The target was a calmodulin-dependent protein kinase from Gigaspora margarita, possibly a single domain of it: MNNINLGYNYEHGIGVEKDVHKAFIYYQESAEMGHANGTFSVGYCYHYGIGVDKDEHKAFIYYQKSAEMGHVGGTDNVGYCYEYGFGVEKDENKA

The starting binder was a nanobody (VHH) of 113 residues: DVQLVESGGGLVQPGGSLRLSCAASESISSLFLIAWYRQGPGEQRELVAVIYARGGTDYADSVKGRFTISRDNAKNMVYLLMSNLRPEDTAVYYCNRGHGGPWGQGTQVTVSS

A model of the two together, with the target as the first chain:
Amino acid sequence: MNNINLGYNYEHGIGVEKDVHKAFIYYQESAEMGHANGTFSVGYCYHYGIGVDKDEHKAFIYYQKSAEMGHVGGTDNVGYCYEYGFGVEKDENKA
Amino acid sequence: DVQLVESGGGLVQPGGSLRLSCAASESISSLFLIAWYRQGPGEQRELVAVIYARGGTDYADSVKGRFTISRDNAKNMVYLLMSNLRPEDTAVYYCNRGHGGPWGQGTQVTVSS
Repeated sequence: MNNINLGYNYEHGIGVEKDVHKAFIYYQESAEMGHANGTFSVGYCYHYGIGVDKDEHKAFIYYQKSAEMGHVGGTDNVGYCYEYGFGVEKDENKA
Repeated sequence: DVQLVESGGGLVQPGGSLRLSCAASESISSLFLIAWYRQGPGEQRELVAVIYARGGTDYADSVKGRFTISRDNAKNMVYLLMSNLRPEDTAVYYCNRGHGGPWGQGTQVTVSS
């Protein structure tokens, strides 16, 4: 079972006691290994404060990185970030 | 804080179609994603399909080409259209906003000849 699956299980309490801090750590490790889904999940954690303090700019950075890796959710969320100025200066041309 | 309620499950024959609904208590336009998950007998809950705020979608390999997730922000609804159903698709289906929020009761889909 890879680190992204472990993060998911801890976030949702699947087969283990729910632990969002462990979830974030596993997602972070997955991102550090270059996995697009892990990178997106780190952005999501910063976006909603899951296992880590909310940070809109870091959320945007990780969504952007995941988008560069081809992640559909990353691409979608980067557009949202520019459209509404979430974690980055609003820019309708890049939205 | 958003409540998501699943419906539309039922008994269907292999090869059949079924549309599941996910009704939200609040606007879904502010949610960055909504996803369908499923849990078969004795199995772990697994991700099936995701729809993002601007309409991007992603699917588990096992359902690509057969399932379609969609959203209607005006009605605060997310749908899962399931086509060409197989016995392996038998599960309780849940919709969720993709973070550690509460799970609903789900809706049972049974594919049996």

The site was mostly helical and rich in aromatic side chains, with the target's Phe40, Tyr44 and His47 in one stretch and Val72, Asp76, Tyr80 and Glu83 in another. Residues are numbered sequentially along each chain, with no antibody numbering scheme. Every structure and outcome described here came from computation, and no affinity was measured.

At the start, the binder's CDR2 backbone, from Ala53 to Gly56, made hydrogen bonds to the target's Asp76. In the same loop, Tyr52 lay against the target's Phe40, Val72, Gly73 and Asp76, and Arg54 formed a salt bridge with its Glu83. Phe32 in CDR1 met the target's His47, Asn77 and Tyr80, while His99 in CDR3 rested on its Tyr44. This sequence was the first working design, and each candidate was made from and compared with the working design of the moment.

The first candidate combined Tyr52Trp and Arg54Glu in CDR2, and it ranked lower. It could not be placed reliably on the target. Glutamate put a negative charge where arginine had paired with the target's Glu83, and tryptophan needed more room than tyrosine. Either could have been responsible, and neither was kept.

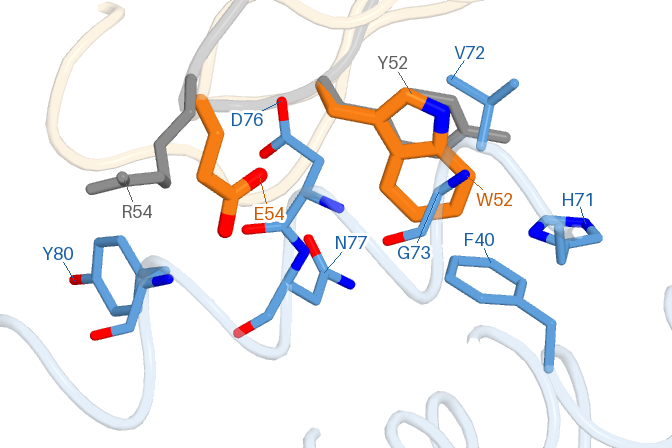
Tyr52Trp and Arg54Glu laid onto the earlier pose near the target's Phe40, Val72 and Asp76, with old side chains gray, new ones orange and target residues blue. These views use one predicted model apiece and draw its polar contacts as dashes; only those that persist from model to model count as bonds in the text.

With Tyr52Met, Ala53Pro and Gly56Asp together, predicted affinity fell, and the binder's position was again uncertain. Methionine removed an aromatic ring, proline lacked the backbone NH that could donate a hydrogen bond to the target's Asp76, and aspartate brought a like charge toward that residue. The three effects could not be separated, and the starting sequence stayed in place.

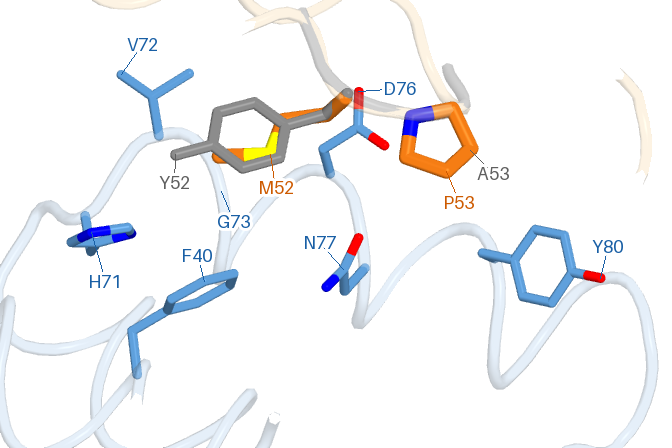
Tyr52Met and Ala53Pro superimposed on the earlier pose, beside the target's Val72, Asp76 and Tyr80.

The pair Arg54Gln and Thr57Tyr underperformed in silico and gave no dependable model of the complex. The binder's Thr57 had only grazed the target's Val72, whereas Arg54 had lain along its Asp76, Gly79 and Tyr80. Neutral glutamine could not form the salt bridge, which made it the likelier cause, though the bulky tyrosine was not excluded. Both swaps were dropped.

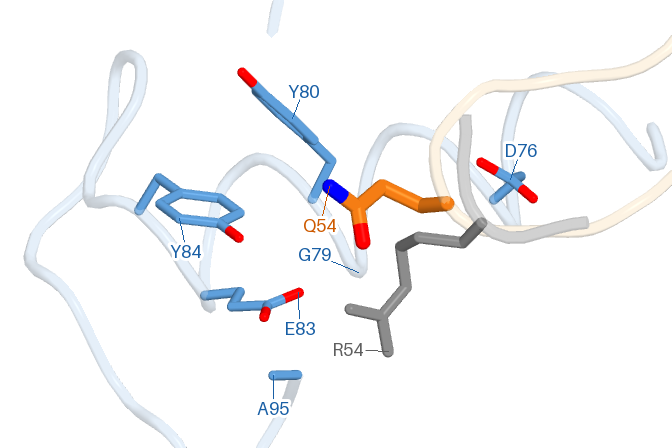
Arg54Gln laid onto the earlier pose, with the target's Asp76, Tyr80 and Glu83.

Phe32Trp in CDR1 and His99Leu in CDR3 came next, and computed binding went up. Tryptophan kept phenylalanine's contacts with the target's His47, Asn77 and Tyr80 and extended to Tyr63, Cys81 and Phe86, suggesting that the larger ring filled this aromatic pocket more completely. Leucine stayed on the target's Tyr44 and also reached Tyr48. Either swap might have supplied the gain, and both entered the working design.

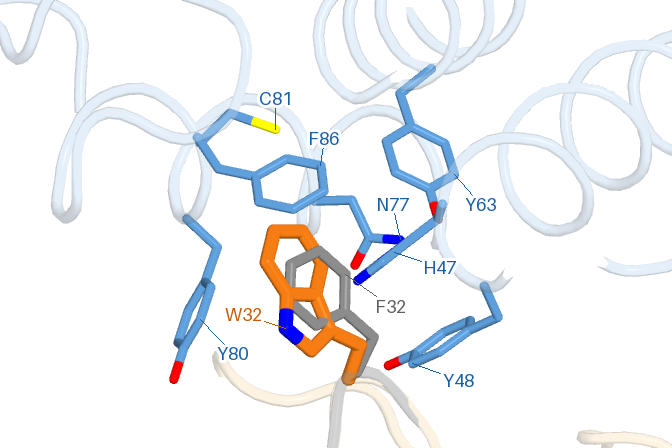
Phe32Trp among the target's His47, Tyr63, Asn77, Tyr80, Cys81 and Phe86.

A candidate carrying the reversion Trp32Phe along with Arg54Thr ranked far lower. No trustworthy binding mode emerged. The ring at binder position 32 had shrunk, and threonine was uncharged and too short to reach the target's Glu83, so the design had plausibly weakened two anchors at once. Trp32 and Arg54 were retained.

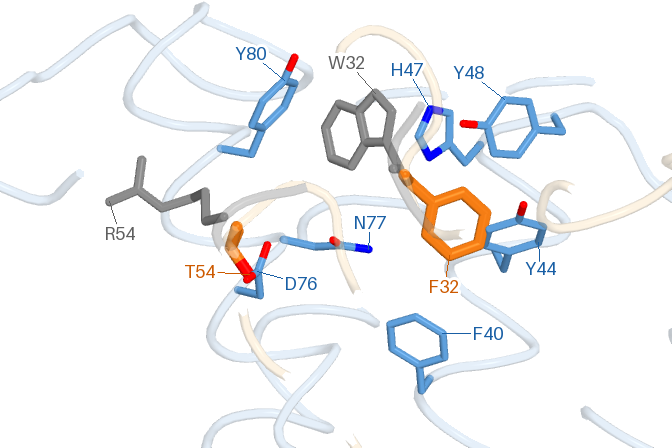
Trp32Phe and Arg54Thr superimposed on the earlier pose, near the target's His47, Asp76 and Tyr80.

In CDR3, Leu99His with Gly100Thr was computed to be favorable. The restored histidine lay against the target's Tyr44, Tyr48 and Ile50, and it hydrogen-bonded to Tyr44 through both backbone and side chain, the latter impossible for leucine. Threonine met the target's Tyr48, replacing glycine's backbone bond to Lys18. The binder's Leu33 and Arg97 lost their contacts with the target's Tyr44, but the new interactions apparently outweighed this, and both swaps were carried forward.

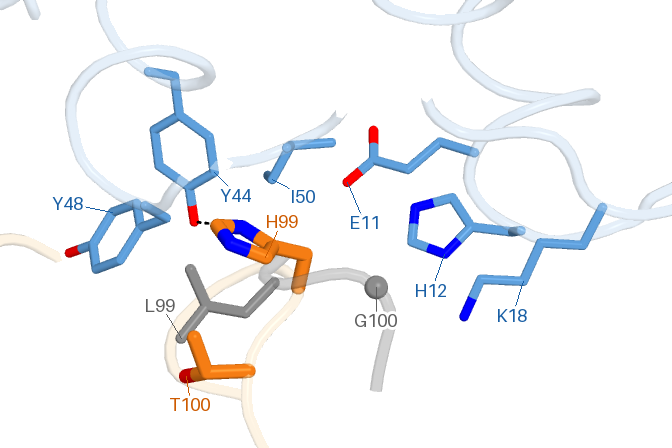
Leu99His and Gly100Thr with the target's Lys18, Tyr44, Tyr48 and Ile50.

Predicted affinity fell sharply when Tyr52Lys was paired with Arg54Gly, and the complex could not be modelled with confidence. By this stage the binder's Arg54 also bonded to the backbone of the target's Ala95, and glycine removed that side chain entirely. A positive charge at position 52, in place of the ring, evidently did not compensate. The working design was unchanged.

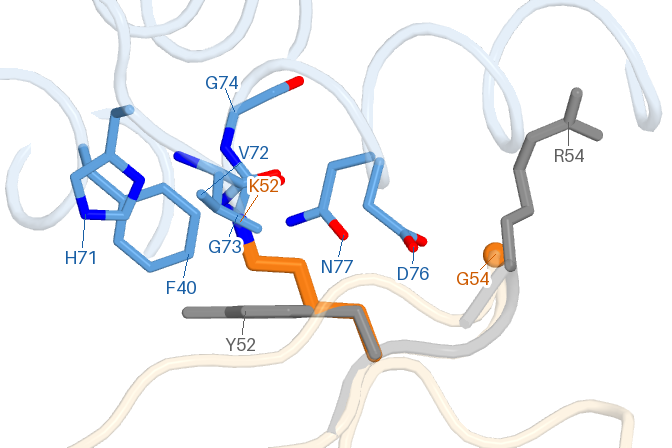
Tyr52Lys and Arg54Gly laid onto the earlier pose, by the target's Phe40, Val72, Gly73 and Asp76.

Arg54Tyr, made alone, ranked far lower and left the binder without a reliable placement. This isolated the position. Tyrosine was large and could donate a hydrogen bond, but it had neither the charge to pair with the target's Glu83 nor arginine's flexible reach toward Ala95. The inference was that size alone could not replace that chemistry, and arginine stayed.

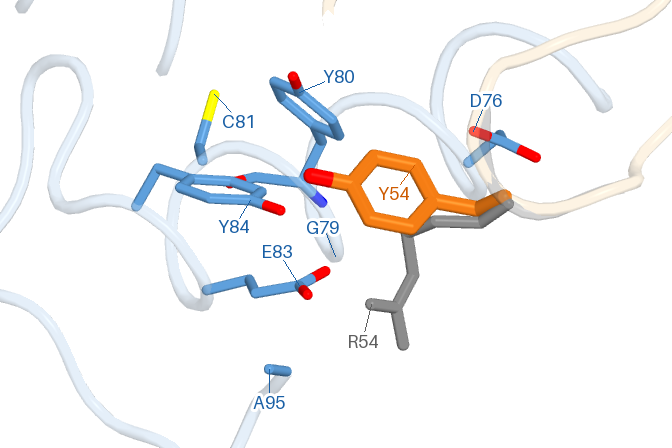
Arg54Tyr superimposed on the earlier pose, with the target's Asp76, Gly79, Glu83 and Ala95.

The combination of Tyr52Asn and Arg54Leu underperformed badly in silico, with no convincing complex. Leucine could imitate the hydrocarbon stem of arginine but not its charged tip, and asparagine offered less surface than tyrosine to the target's Val72 and Gly73. Losing arginine may have sufficed, so little was learned about position 52. Neither swap was adopted.

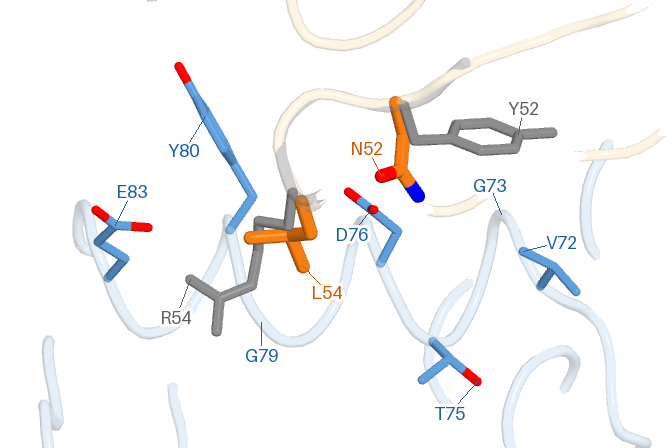
Tyr52Asn and Arg54Leu laid onto the earlier pose, near the target's Val72, Asp76 and Glu83.

With Ala53His and Thr57Leu, also in CDR2, predicted affinity rose. Histidine preserved alanine's backbone bond to the target's Asp76 and its contact with Tyr80, then added contact with Tyr84 and a hydrogen bond to Glu83. Leucine, like threonine, only brushed the target's Val72, so histidine seemed the likelier contributor, although it was not tested alone.

Elsewhere, the binder's Arg54 shifted from the target's Tyr80 toward Ala95, its Tyr52 left the target's Phe40, and its His99 lost the backbone bond to the target's Tyr44. This candidate became the working design.

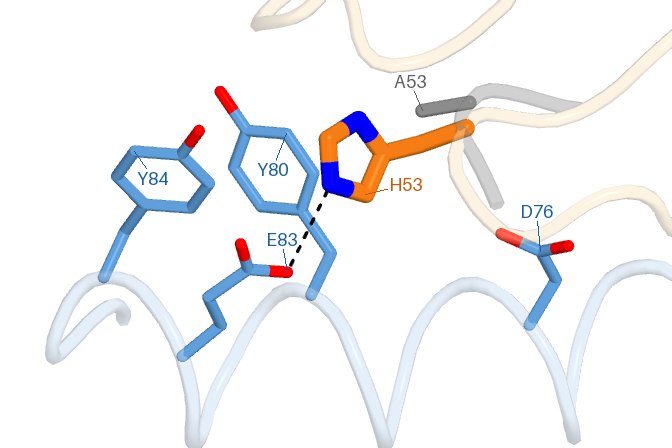
Ala53His beside the target's Asp76, Tyr80, Glu83 and Tyr84.

Leu31Met and Trp32Gln in CDR1 sent computed binding steeply down. Methionine lost leucine's marginal touch on the target's Tyr80. Glutamine met the target's His47, Tyr48 and Tyr80 but gave up Asn77, Cys81 and Phe86, as might be expected of a smaller, polar side chain in an aromatic pocket. The binder's Ser30 also lost a backbone bond to the target's Tyr80, and its His53 let go of the target's Glu83 and Tyr84. Contacts regained elsewhere did not make up the difference, and both swaps were discarded.

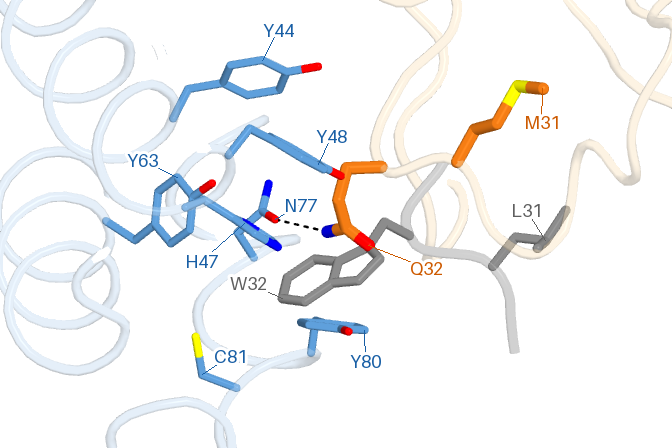
Trp32Gln and Leu31Met with the target's His47, Tyr48, Asn77, Tyr80 and Cys81.

The candidate with Trp32Ile and Leu57Met ranked lower. Isoleucine held the target's His47, Asn77 and Tyr80 and picked up Tyr44 and Tyr48, but missed Cys81 and Phe86. The backbone bond from the binder's Ser30 disappeared again, while methionine remained at the fringe of the target's Val72. Hydrophobicity without tryptophan's broad ring appeared insufficient, and the working design stood.

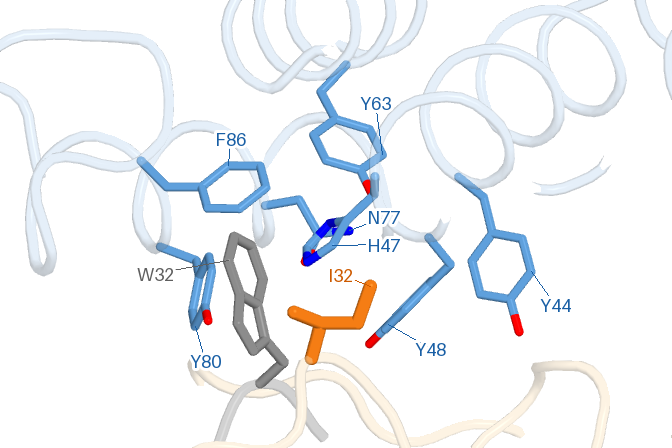
Trp32Ile among the target's Tyr44, His47, Tyr48, Tyr80 and Phe86.

The single swap Gly55Ala was computed to be strongly unfavorable. One added methyl group left the binding mode unresolved. The binder's Gly55 had bonded to the target's Asp76 through its backbone, and glycine can adopt backbone angles that strain other residues. The CDR2 turn may have needed that freedom, or simply lacked room, so glycine was kept.

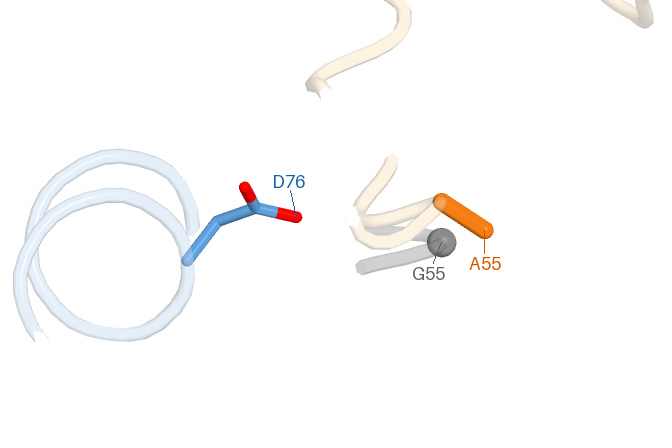
Gly55Ala next to the target's Asp76.

One position along, Gly56Asp by itself also ranked far lower. Here the complex could be modelled: aspartate kept the backbone bond and made contact with the target's Val72 and Asp76. That placed its carboxylate close to the carboxylate of Asp76, and repulsion was the probable cost. The binder's Arg54 also lost its packing against the target's Ala95. The swap was rejected.

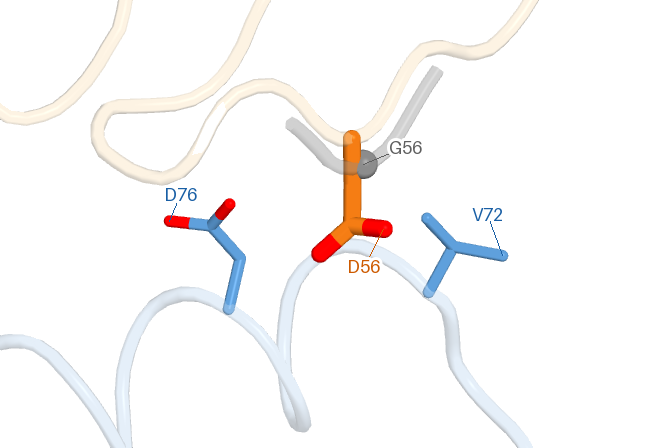
Gly56Asp with the target's Val72 and Asp76.

When Trp32Phe and His53Ala restored two starting residues, predicted affinity dropped steeply and no reliable placement remained. The swaps removed the rings that had reached the target's Cys81 and Phe86 from one position and Glu83 and Tyr84 from the other. This supported the value of the pair without dividing the credit, and both stayed in the working design.

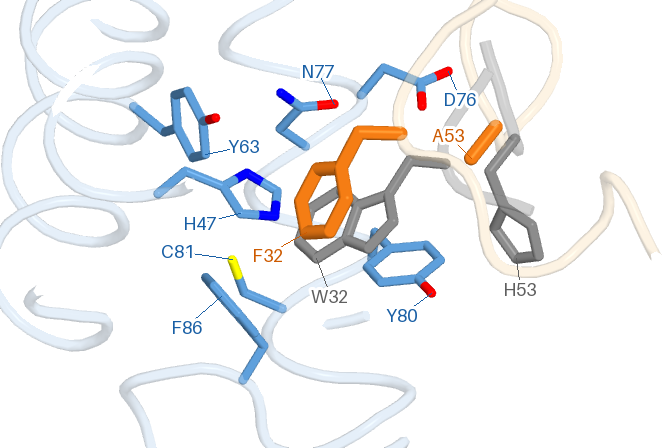
Trp32Phe and His53Ala with the target's His47, Asp76, Tyr80, Cys81 and Phe86.

Leu57Glu underperformed in silico. Both side chains merely skimmed the target's Val72, so direct contacts did not explain the result. The binder's His53 lost contact with the target's Tyr84, and added negative charge on a loop facing an acidic patch may have been unwelcome. Leucine was retained.

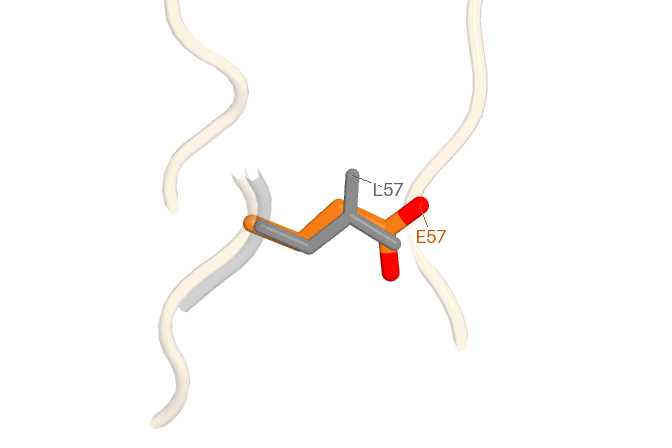
Leu57Glu, with no target residue near enough to be drawn.

Leu31Phe, Tyr52Val and Arg54Pro together ranked far lower, and the model could not settle the binder on the target. Proline removed both the salt bridge to the target's Glu83 and the backbone NH available to Asp76. That could have been enough, masking any effect of the smaller valine or of phenylalanine at the edge of CDR1. None was carried forward.

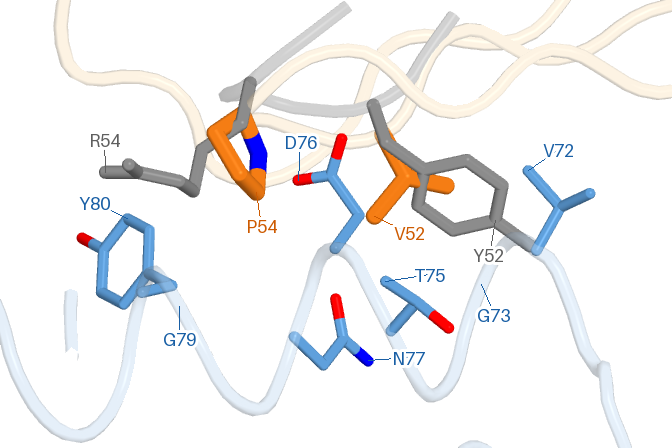
Arg54Pro and Tyr52Val laid onto the earlier pose, near the target's Val72, Asp76, Gly79 and Tyr80.

A candidate with Gly56Ala, Thr100Gly and Gly101Glu outperformed the working design in silico. Alanine kept the backbone bond to the target's Asp76 and settled against Val72 and Asp76, much as aspartate had, but without the charge. The binder's Asp58 took over from Tyr52 in contacting the target's Val72. Positions 100 and 101 in CDR3 had no lasting target contact before or after, so alanine offered the clearest explanation, though it was not isolated. All three swaps were adopted.

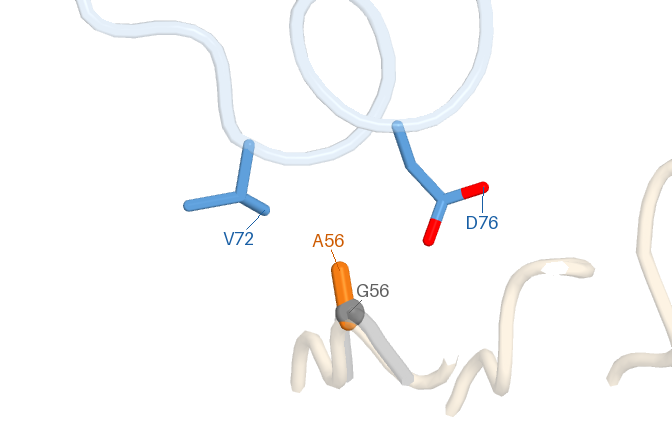
Gly56Ala beside the target's Val72 and Asp76.

With Ser29Val in CDR1, computed binding went up. Serine had made no consistent contact, and valine only just reached the target's Tyr84. So light a touch hardly explained the gain, and an effect on the shape of the loop was possible. The swap was kept.

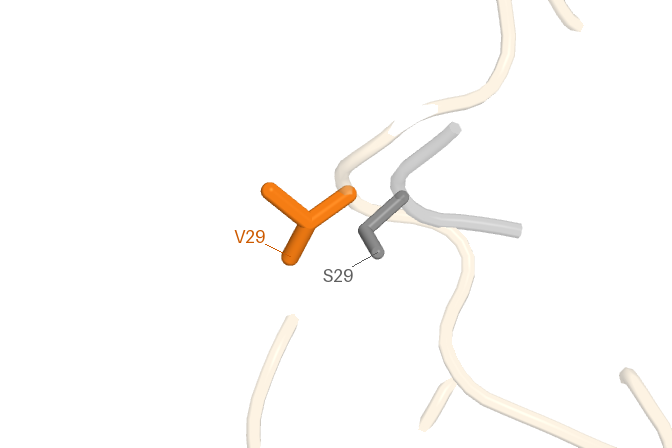
Ser29Val, with no target residue close enough to be shown.

That candidate was the best overall, ranking far higher than the start, with a confidently predicted interface. It differed from the start by Ser29Val, Phe32Trp, Ala53His, Gly56Ala, Thr57Leu and Gly101Glu: DVQLVESGGGLVQPGGSLRLSCAASESIVSLWLIAWYRQGPGEQRELVAVIYHRGALDYADSVKGRFTISRDNAKNMVYLLMSNLRPEDTAVYYCNRGHGEPWGQGTQVTVSS

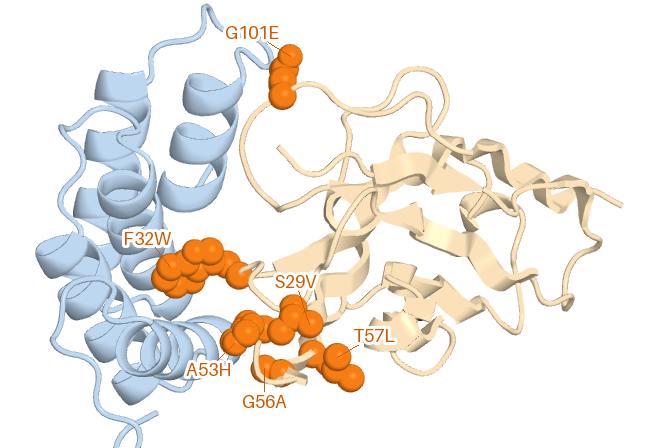
The whole final complex, with the target pale blue, the binder pale orange and side chains that differ from the start shown as orange spheres.

For this target, the predictions favored a binder whose CDR2 backbone, at positions 53 to 56, hydrogen-bonded to the target's Asp76. Within that loop they favored arginine at 54 for the target's Glu83 and Ala95, glycine at 55, a small neutral residue at 56, and histidine at 53 to reach the target's Tyr80, Glu83 and Tyr84. Tyrosine at binder position 52 was the safe choice, although it was never changed without a second CDR2 swap.

In CDR1, the predictions favored tryptophan at 32, filling the pocket formed by the target's His47, Asn77, Tyr80, Cys81 and Phe86. The binder's Ser30 bonded to the target's Tyr80 through its backbone, and valine was preferred to serine at 29. CDR3 played a lighter part, with His99 against the target's Tyr48. The changes to avoid, on these predictions, were replacing the binder's Arg54, enlarging its Gly55, shrinking its Trp32, and placing acidic side chains at 56 or 57 in the loop facing the target's Asp76.